# Minibinder substitutions against an Actinomycetes pyridoxamine 5'-phosphate oxidase family protein

The target is a pyridoxamine 5'-phosphate oxidase family protein from Actinomycetes.

Target sequence: MAVTAFDRALIEESAKKSSLVWVRSRDLPRARPLWHVWHDGAVCVVGGPGEQPLDGLGADGVVVSCRSKDKGGRLIAWPAEVTELTPGTEEWESTTAALAAKRLNAPDADGLAARWATDCRILRLTPA

Starting minibinder: QKFLSKEEEEEEVKEFYREMIKNNPKMSASIKKRAKRLMEKWLKEGMSSDEIIEKLLKIFYKA

Co-folded model of the target and the binder:
Amino acid sequence: MAVTAFDRALIEESAKKSSLVWVRSRDLPRARPLWHVWHDGAVCVVGGPGEQPLDGLGADGVVVSCRSKDKGGRLIAWPAEVTELTPGTEEWESTTAALAAKRLNAPDADGLAARWATDCRILRLTPA
Amino acid sequence: QKFLSKEEEEEEVKEFYREMIKNNPKMSASIKKRAKRLMEKWLKEGMSSDEIIEKLLKIFYKA
């Protein structure tokens, strides 16, 4: 089912107001909570050693949902395509800056982007 | 919306702790012990899994 322009506005608002998203994939036994940022039209996450796990979030797409505290856990759920960003590209750099601005208590904070480039993956979950 | 049993909610929190905190090789033992203590306290108080997970994320991962 395709995501409409109206749905994209609701998705963006929900993702920006949420501290985390819940991601369901056919390869996961249950939805996985992931901290994220909304950046350039997508939910963006970083994962790997020293960060949250991203295993099971393959190329087959996922369902992303936001659990709203204001509505007693009412979900806004939407399908997303999963793409992995390549370190060194402009898109990776801008997304890394957005993620780093929100990251607290990270190991090696001064070298955070370098560590993410070598040890981690950054994924975009784009409304589809 | 989501209707997990209480046991399923507790397991969701414990799995989050395991994957995001306990198994993180870059977190110190003292940080892991503190996070476990907070998780256990909030479970005992009856806090929802969503709230526990959000609070742990805000302390250990993200503003």

All structures and binding outcomes here are computed predictions, not measurements.

## Trial 1: F3Y

Given F3Y, the variant is expected to bind about as well as the starting design. Neither ring makes steady target contact from this binder loop, so the added hydroxyl has no evident partner. Elsewhere, binder Lys58 gains a hydrogen bond to target Ser19, while both binder ends lose some packing. The starting design remains the current lead.

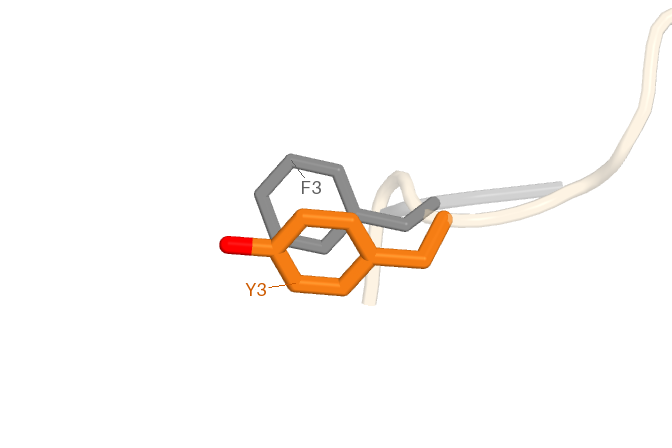
F3Y, with the old binder overlaid on the new pose, the old side chain gray and the new orange; target residues, blue in close-ups, are too distant to appear. Here and below, any dashes link polar atoms that lie close in one sampled model; some don't hold up in repeat predictions, and the text doesn't count them.

## Trial 2: Y61L

The predicted affinity of the Y61L variant comes out far ahead of the current lead. In helix 3, binder Leu61 keeps the tyrosine's packing against target Trp35 and Arg103 and its backbone hydrogen bond with Leu104, but leaves target Glu51. The pose shifts, giving up backbone bonds to target Arg103 and Asn105 and a salt bridge to Lys69. These losses do not explain the gain, but the smaller side chain may let the helix seat better. Y61L is carried forward.

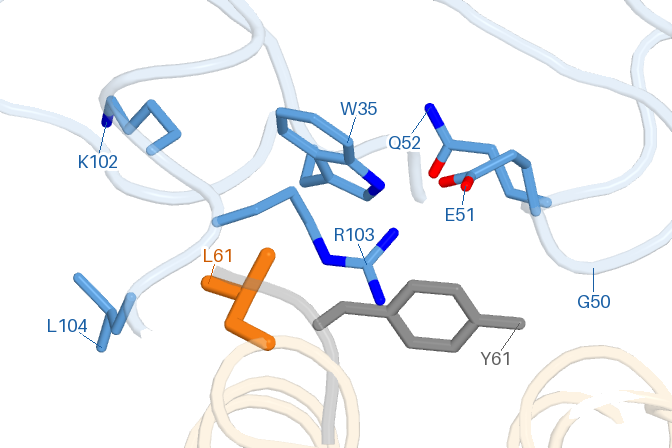
Y61L beside target Trp35, Glu51, Arg103 and Leu104.

## Trial 3: Q1W/I53F

Introducing Q1W/I53F is predicted to lower binding sharply. At the binder's N-terminus, Trp1 lies against target Ala77, where glutamine only grazed Leu75. In helix 3, binder Phe53 adds target Leu20 to the existing Trp22 contact. However, the pose shifts and binder Asn24 loses its hydrogen bond and packing with target Gly50. Either bulky ring could be displacing the binder, and neither is kept.

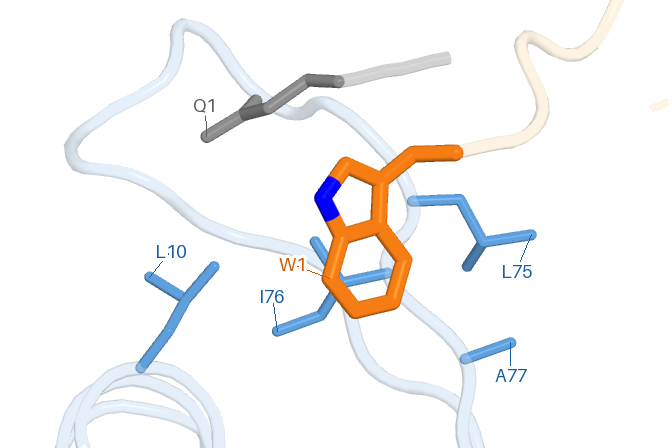
Q1W near target Leu75, Ile76 and Ala77, with the old binder overlaid on the new pose.

## Trial 4: K2Y/M20S

Introduced into the binder, K2Y/M20S gives a weaker computed affinity. Binder Tyr2 reaches target Leu75 from a loop position that had no steady contact. In helix 1, binder Met20 rested against target Gln52, whereas the short serine only brushes Gln52 and Pro53. Binder Asn24 also loses its hydrogen bond to target Gly50. A looser hold on this target loop may outweigh the new contact, though the substitutions are not tested separately. Both are dropped.

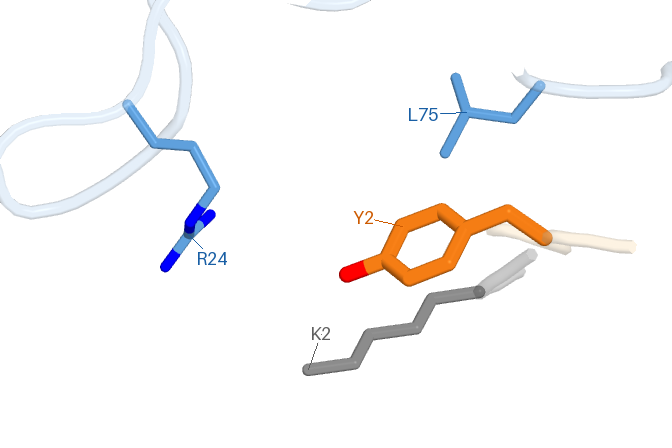
K2Y near target Arg24 and Leu75.

## Trial 5: E15L/E19K

With E15L/E19K in place, the binder is expected to bind less well. Both substitutions remove negative charge from helix 1. Binder Leu15 cannot keep the glutamate's salt bridge to target Arg30. Binder Lys19 stays against target Pro53 and pairs with Asp55, but brings positive charge close to target Arg32. The two arginines probably favor acidic partners, although each substitution's share of the loss is unknown. The current lead stands.

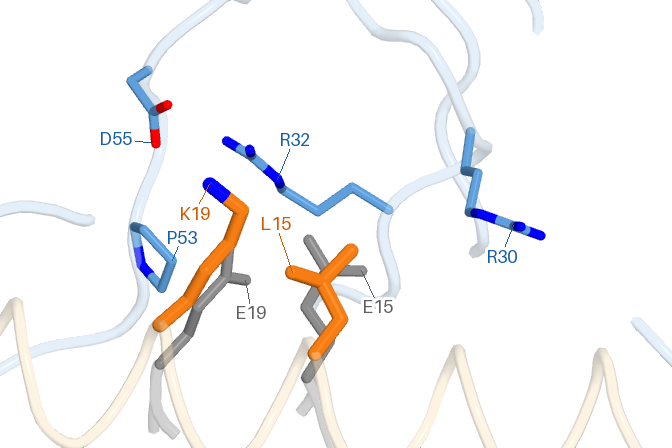
E15L/E19K among target Arg30, Arg32, Pro53 and Asp55.

## Trial 6: E19D

Given E19D, the variant is expected to roughly equal the current lead in binding. Binder Asp19 keeps both the negative charge and the contact with target Pro53, suggesting that this helix 1 position tolerates a shorter acid. Glu19 is retained.

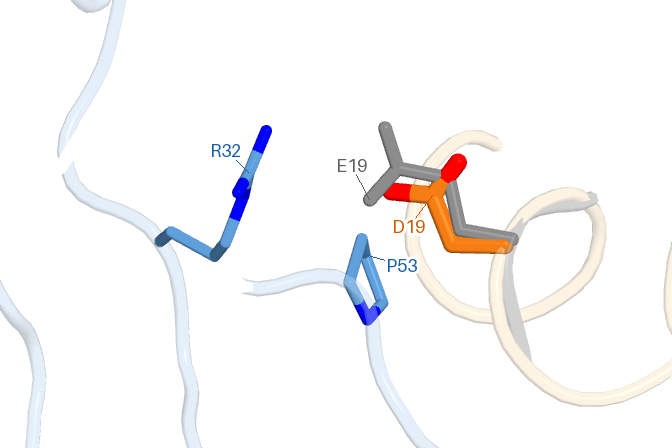
E19D beside target Arg32 and Pro53.

## Trial 7: K26W/E51Y

The modelled affinity of the K26W/E51Y variant falls far behind the current lead. In the binder loop, Trp26 still touches target Gly50 but loses the lysine's packing and like-charge encounter with target Arg115. Binder position 51, in helix 3, has no steady contact either way. The pose shifts: binder Asn23 gains a backbone bond to target Gly50, but binder Asn24 loses its own bond there, and binder Glu12 loses its salt bridge to target Arg67. This rearrangement may cost more than relieving the repulsion saves. Neither substitution is kept.

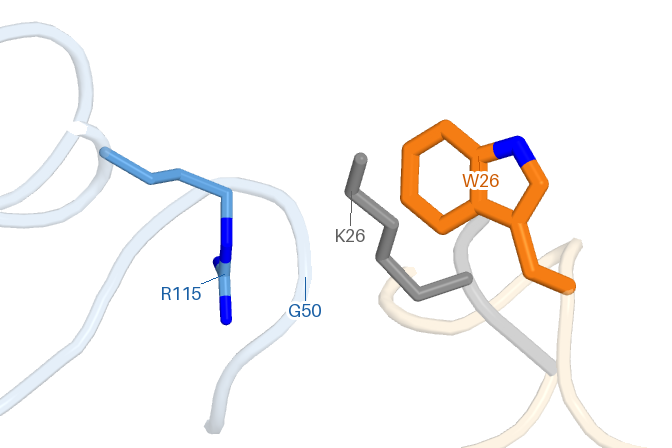
K26W near target Gly50 and Arg115.

## Trial 8: K62H

Introducing K62H is predicted to leave binding essentially intact. At the end of helix 3, binder Lys62 only skims target Leu104 and Asn105, while histidine settles against Asn105. That contact appears to add little, and Lys62 stays.

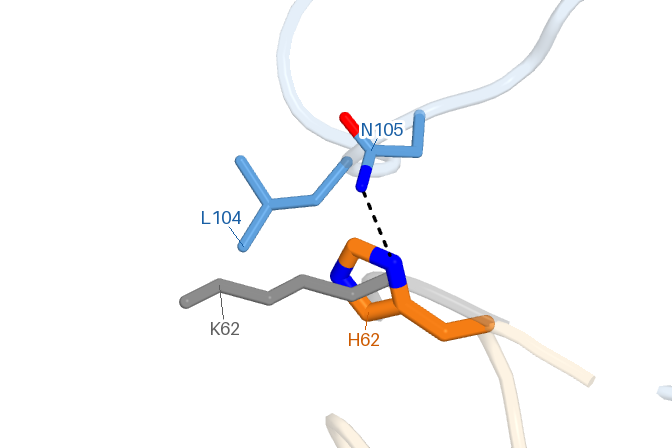
K62H beside target Leu104 and Asn105.

## Trial 9: N24Y

Introduced into the binder, N24Y severely compromises predicted affinity. Binder Asn24, in the loop after helix 1, sits against target Gly50 and hydrogen bonds to its backbone. The tyrosine variant cannot be placed reliably, so its contacts are unknown. The long phenolic side chain may not fit so near the target backbone. Asn24 is retained.

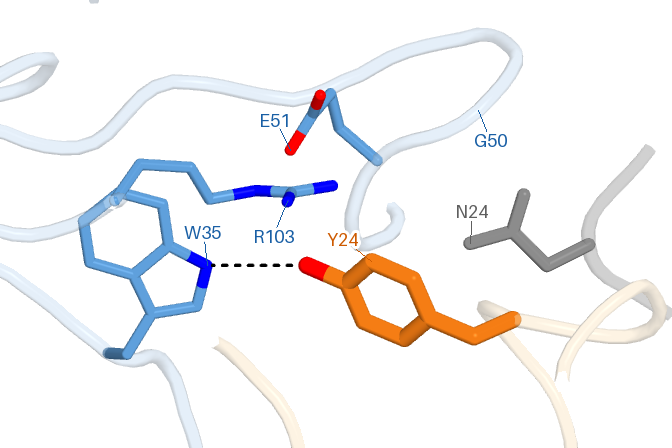
N24Y with target Trp35, Gly50, Glu51 and Arg103.

## Trial 10: E12W

With E12W in place, the binder is modelled as binding more weakly. In helix 1, binder Glu12 lies against target Trp22 and forms a salt bridge with Arg67. Tryptophan gives up both to pack against target Arg30 and Pro33. New contacts from binder Asn23 and Leu61 do not make up the difference, suggesting that the charge pair is worth more than added bulk here. E12W is discarded.

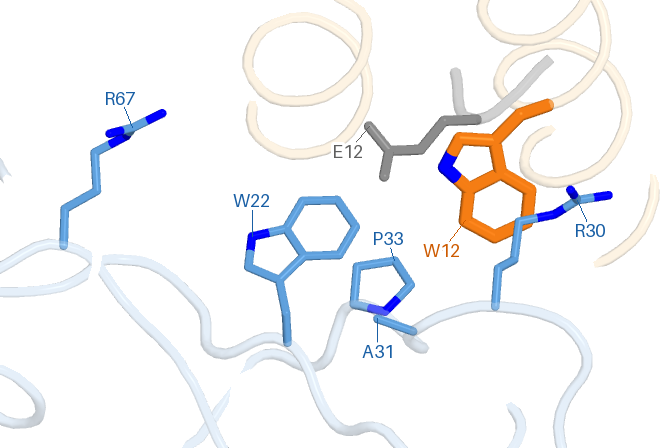
E12W among target Trp22, Arg30, Pro33 and Arg67.

## Trial 11: E15D/L61Y

Given E15D/L61Y, the variant is expected to fall far short of the current lead in binding. The shorter binder Asp15 loses the salt bridge to target Arg30. Restored binder Tyr61 adds packing and hydrogen bonds with target Glu51 and Gln52 but loses the backbone bond with Leu104. The pose shifts, and binder Asn24 no longer bonds to target Gly50. Trial 2 points to tyrosine as a likely cause despite its extra contacts, though Asp15 may contribute. Both are dropped.

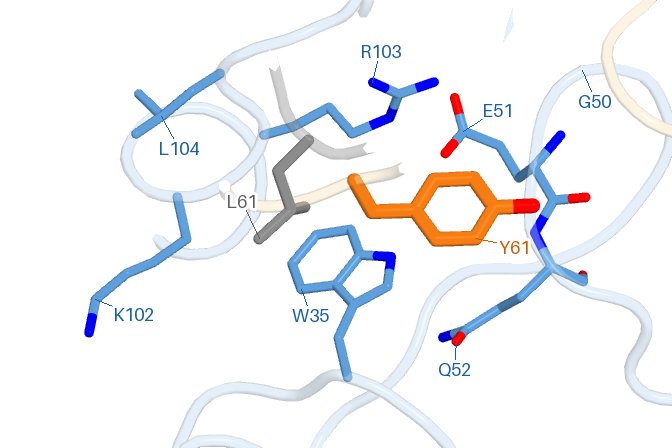
L61Y beside target Trp35, Glu51, Gln52, Arg103 and Leu104.

## Trial 12: D50Y

The computed affinity of the D50Y variant comes out ahead of the current lead. In helix 3, binder Asp50 offered only a salt bridge to target Arg67. Tyrosine spreads across target Trp22, Arg67, Ser68 and Lys69, plausibly because an aromatic ring suits both the indole and the long basic side chains. Binder Glu12 also gains a hydrogen bond to target Trp22, and binder Glu54 regains its salt bridge with target Lys69. D50Y joins Y61L in the current lead.

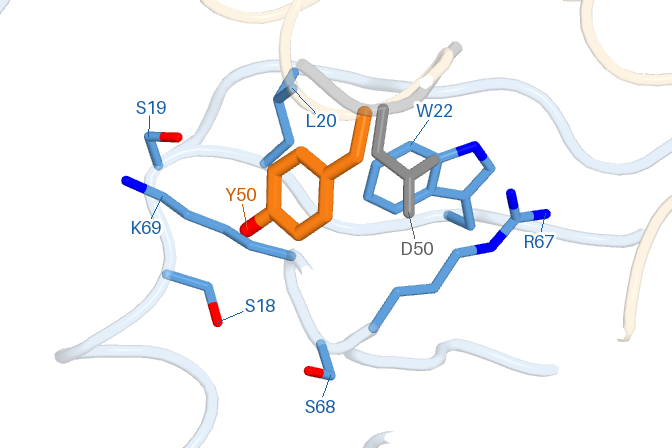
D50Y among target Trp22, Arg67, Ser68 and Lys69.

## Trial 13: N24H/A63Q

Introducing N24H/A63Q is predicted to raise binding. Binder His24 stays against target Gly50, but its hydrogen bond goes to the backbone of target Glu51 instead. The binder's terminal Gln63 has no steady contact, where alanine grazed target Arg103 and Asn105.

Helix 1 engages further: binder Glu15 packs against target Arg30, binder Glu19 pairs with target Arg32, and binder Asn23 bonds to the backbone of target Gly48. Binder Lys26 leaves target Gly50 and the like-charged Arg115. The contacts suggest His24 as the cause, but this trial does not isolate it. Both substitutions are carried forward.

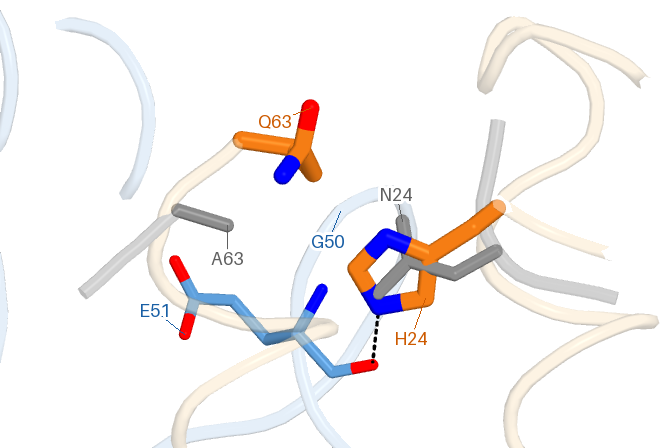
N24H/A63Q, with target Gly50 and Glu51.

## Trial 14: H24N

Introduced into the current lead, H24N gives a much weaker predicted affinity. Binder Asn24 still touches target Gly50 but lacks the bond to target Glu51. Helix 1 loses the contacts from binder Phe16, Glu19 and Asn23 to target Pro33, Arg32 and Gly48, respectively. Because Gln63 remains, this reversal isolates the value of His24, whose imidazole may have the reach to anchor the loop and steady the adjoining helix. His24 stays.

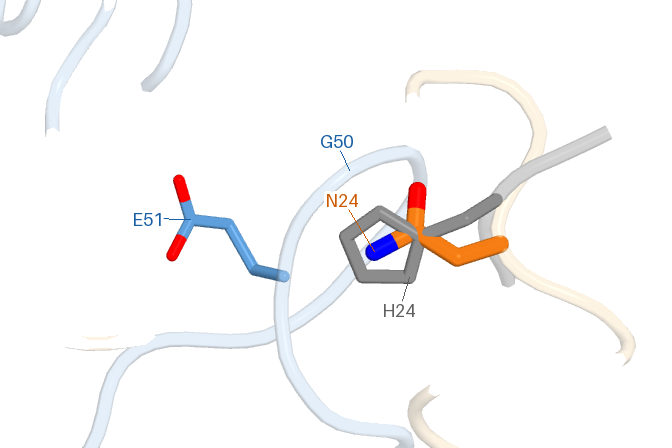
H24N beside target Gly50 and Glu51.

## Trial 15: E19D/K62S

With E19D/K62S in place, the binder is expected to bind about the same. Binder Asp19 preserves the salt bridge to target Arg32 and the packing against Pro53. Binder Ser62 still touches target Asn105, and losing the backbone hydrogen bond there has no evident cost. The current lead is unchanged.

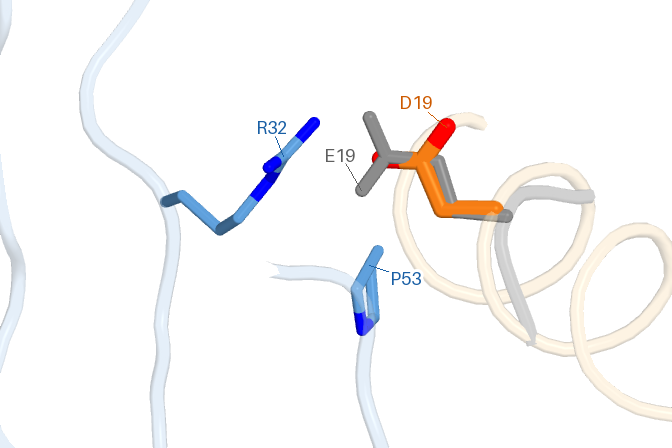
E19D with target Arg32 and Pro53.

## Trial 16: E51K

Given E51K, the variant is expected to roughly match the current lead in binding. Binder Glu51 has no steady partner, whereas lysine reaches from helix 3 to form a salt bridge with target Asp70. Binder Ser48 and Tyr50 also gain contacts with target Lys69 and Ser68, respectively. These additions bring no clear benefit, perhaps because water competes for the charged groups. E51K is not kept.

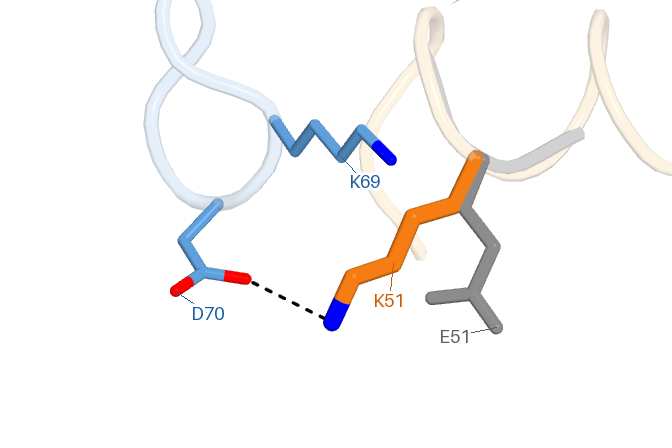
E51K near target Lys69 and Asp70.

## Trial 17: E19D

The predicted affinity of the E19D variant, now without K62S, comes out about even with the current lead. Binder Asp19 again holds target Arg32 and Pro53 as glutamate does, while binder Phe3 picks up target Gly72. Either acid appears to serve, and Glu19 remains.

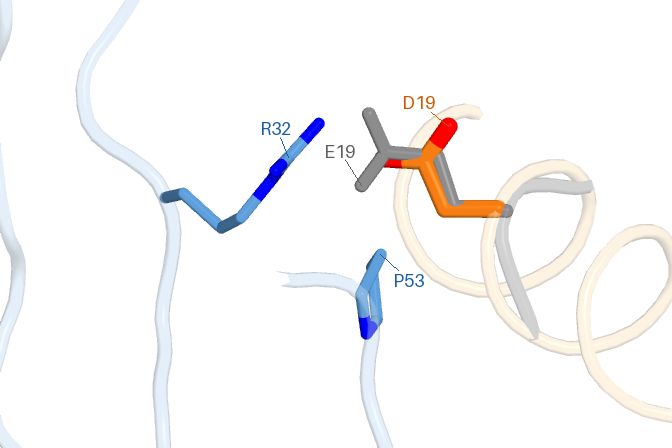
E19D next to target Arg32 and Pro53.

## Trial 18: F3Y/S48I

Introducing F3Y/S48I is predicted to lower binding greatly. Binder Tyr3 lies against target Leu75 and Ile76, where phenylalanine touched Gly73. In the loop before helix 3, binder Ile48 loses the serine's faint contact with target Lys69. Nearby, binder Tyr50 loses its packing and hydrogen bond with target Leu20. The neutral result of F3Y in trial 1 casts suspicion on S48I, but that was a different background, so the cause is uncertain. Neither is kept.

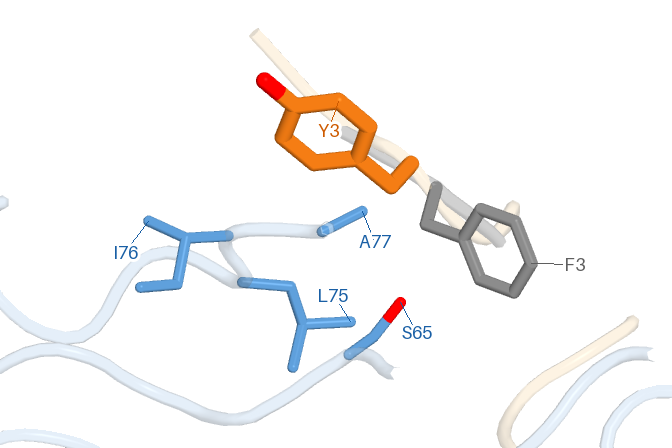
F3Y near target Leu75, Ile76 and Ala77, with the old binder overlaid on the new pose.

## The resulting design

The best design overall carries N24H/D50Y/Y61L/A63Q. It is predicted to bind far better than the start, with a confidently modelled interface.

Final sequence: QKFLSKEEEEEEVKEFYREMIKNHPKMSASIKKRAKRLMEKWLKEGMSSYEIIEKLLKIFLKQ

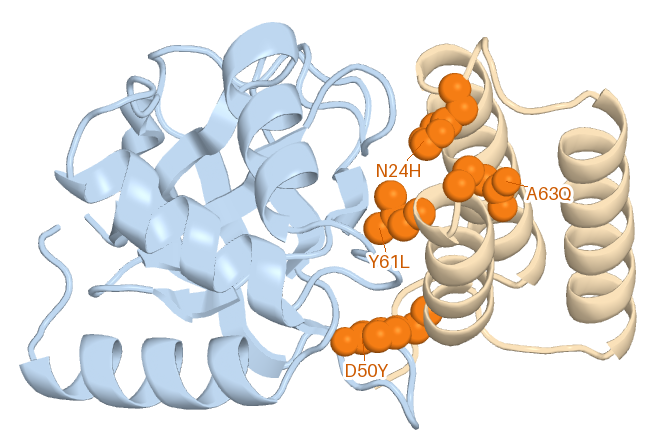
The final complex, with the target pale blue, the binder pale orange and the side chains that differ from the start as orange spheres.

## What this target wants from a binder

On binder helix 3, the predictions favor leucine over tyrosine at position 61, against target Trp35 and Arg103, and tyrosine over aspartate at position 50, against target Leu20, Trp22, Arg67 and Lys69. Between them, binder Ile53 and Leu57 supply hydrophobic packing, and binder Glu54 pairs with target Lys69.

At binder position 24, they favor histidine, which rests on target Gly50 and hydrogen bonds to the neighboring backbone. Along helix 1, they favor acids at binder positions 12, 15 and 19, facing target Arg67, Arg30 and Arg32. Either acid works at 19, whereas the variant with aspartate at 15 loses that salt bridge. Binder Phe16, Met20 and Asn23 complete this face, while position 62 tolerates histidine or serine.

The predictions argue against tyrosine at binder positions 24 and 61 and tryptophan at 12. Paired substitutions also suggest caution about removing the acids at 15 and 19, shortening Met20, or adding bulk that moves the pose or disturbs Tyr50. Extra contacts alone are a poor guide: several variants gain them while loosening their hold on the target loop around Gly50, and are predicted to bind worse.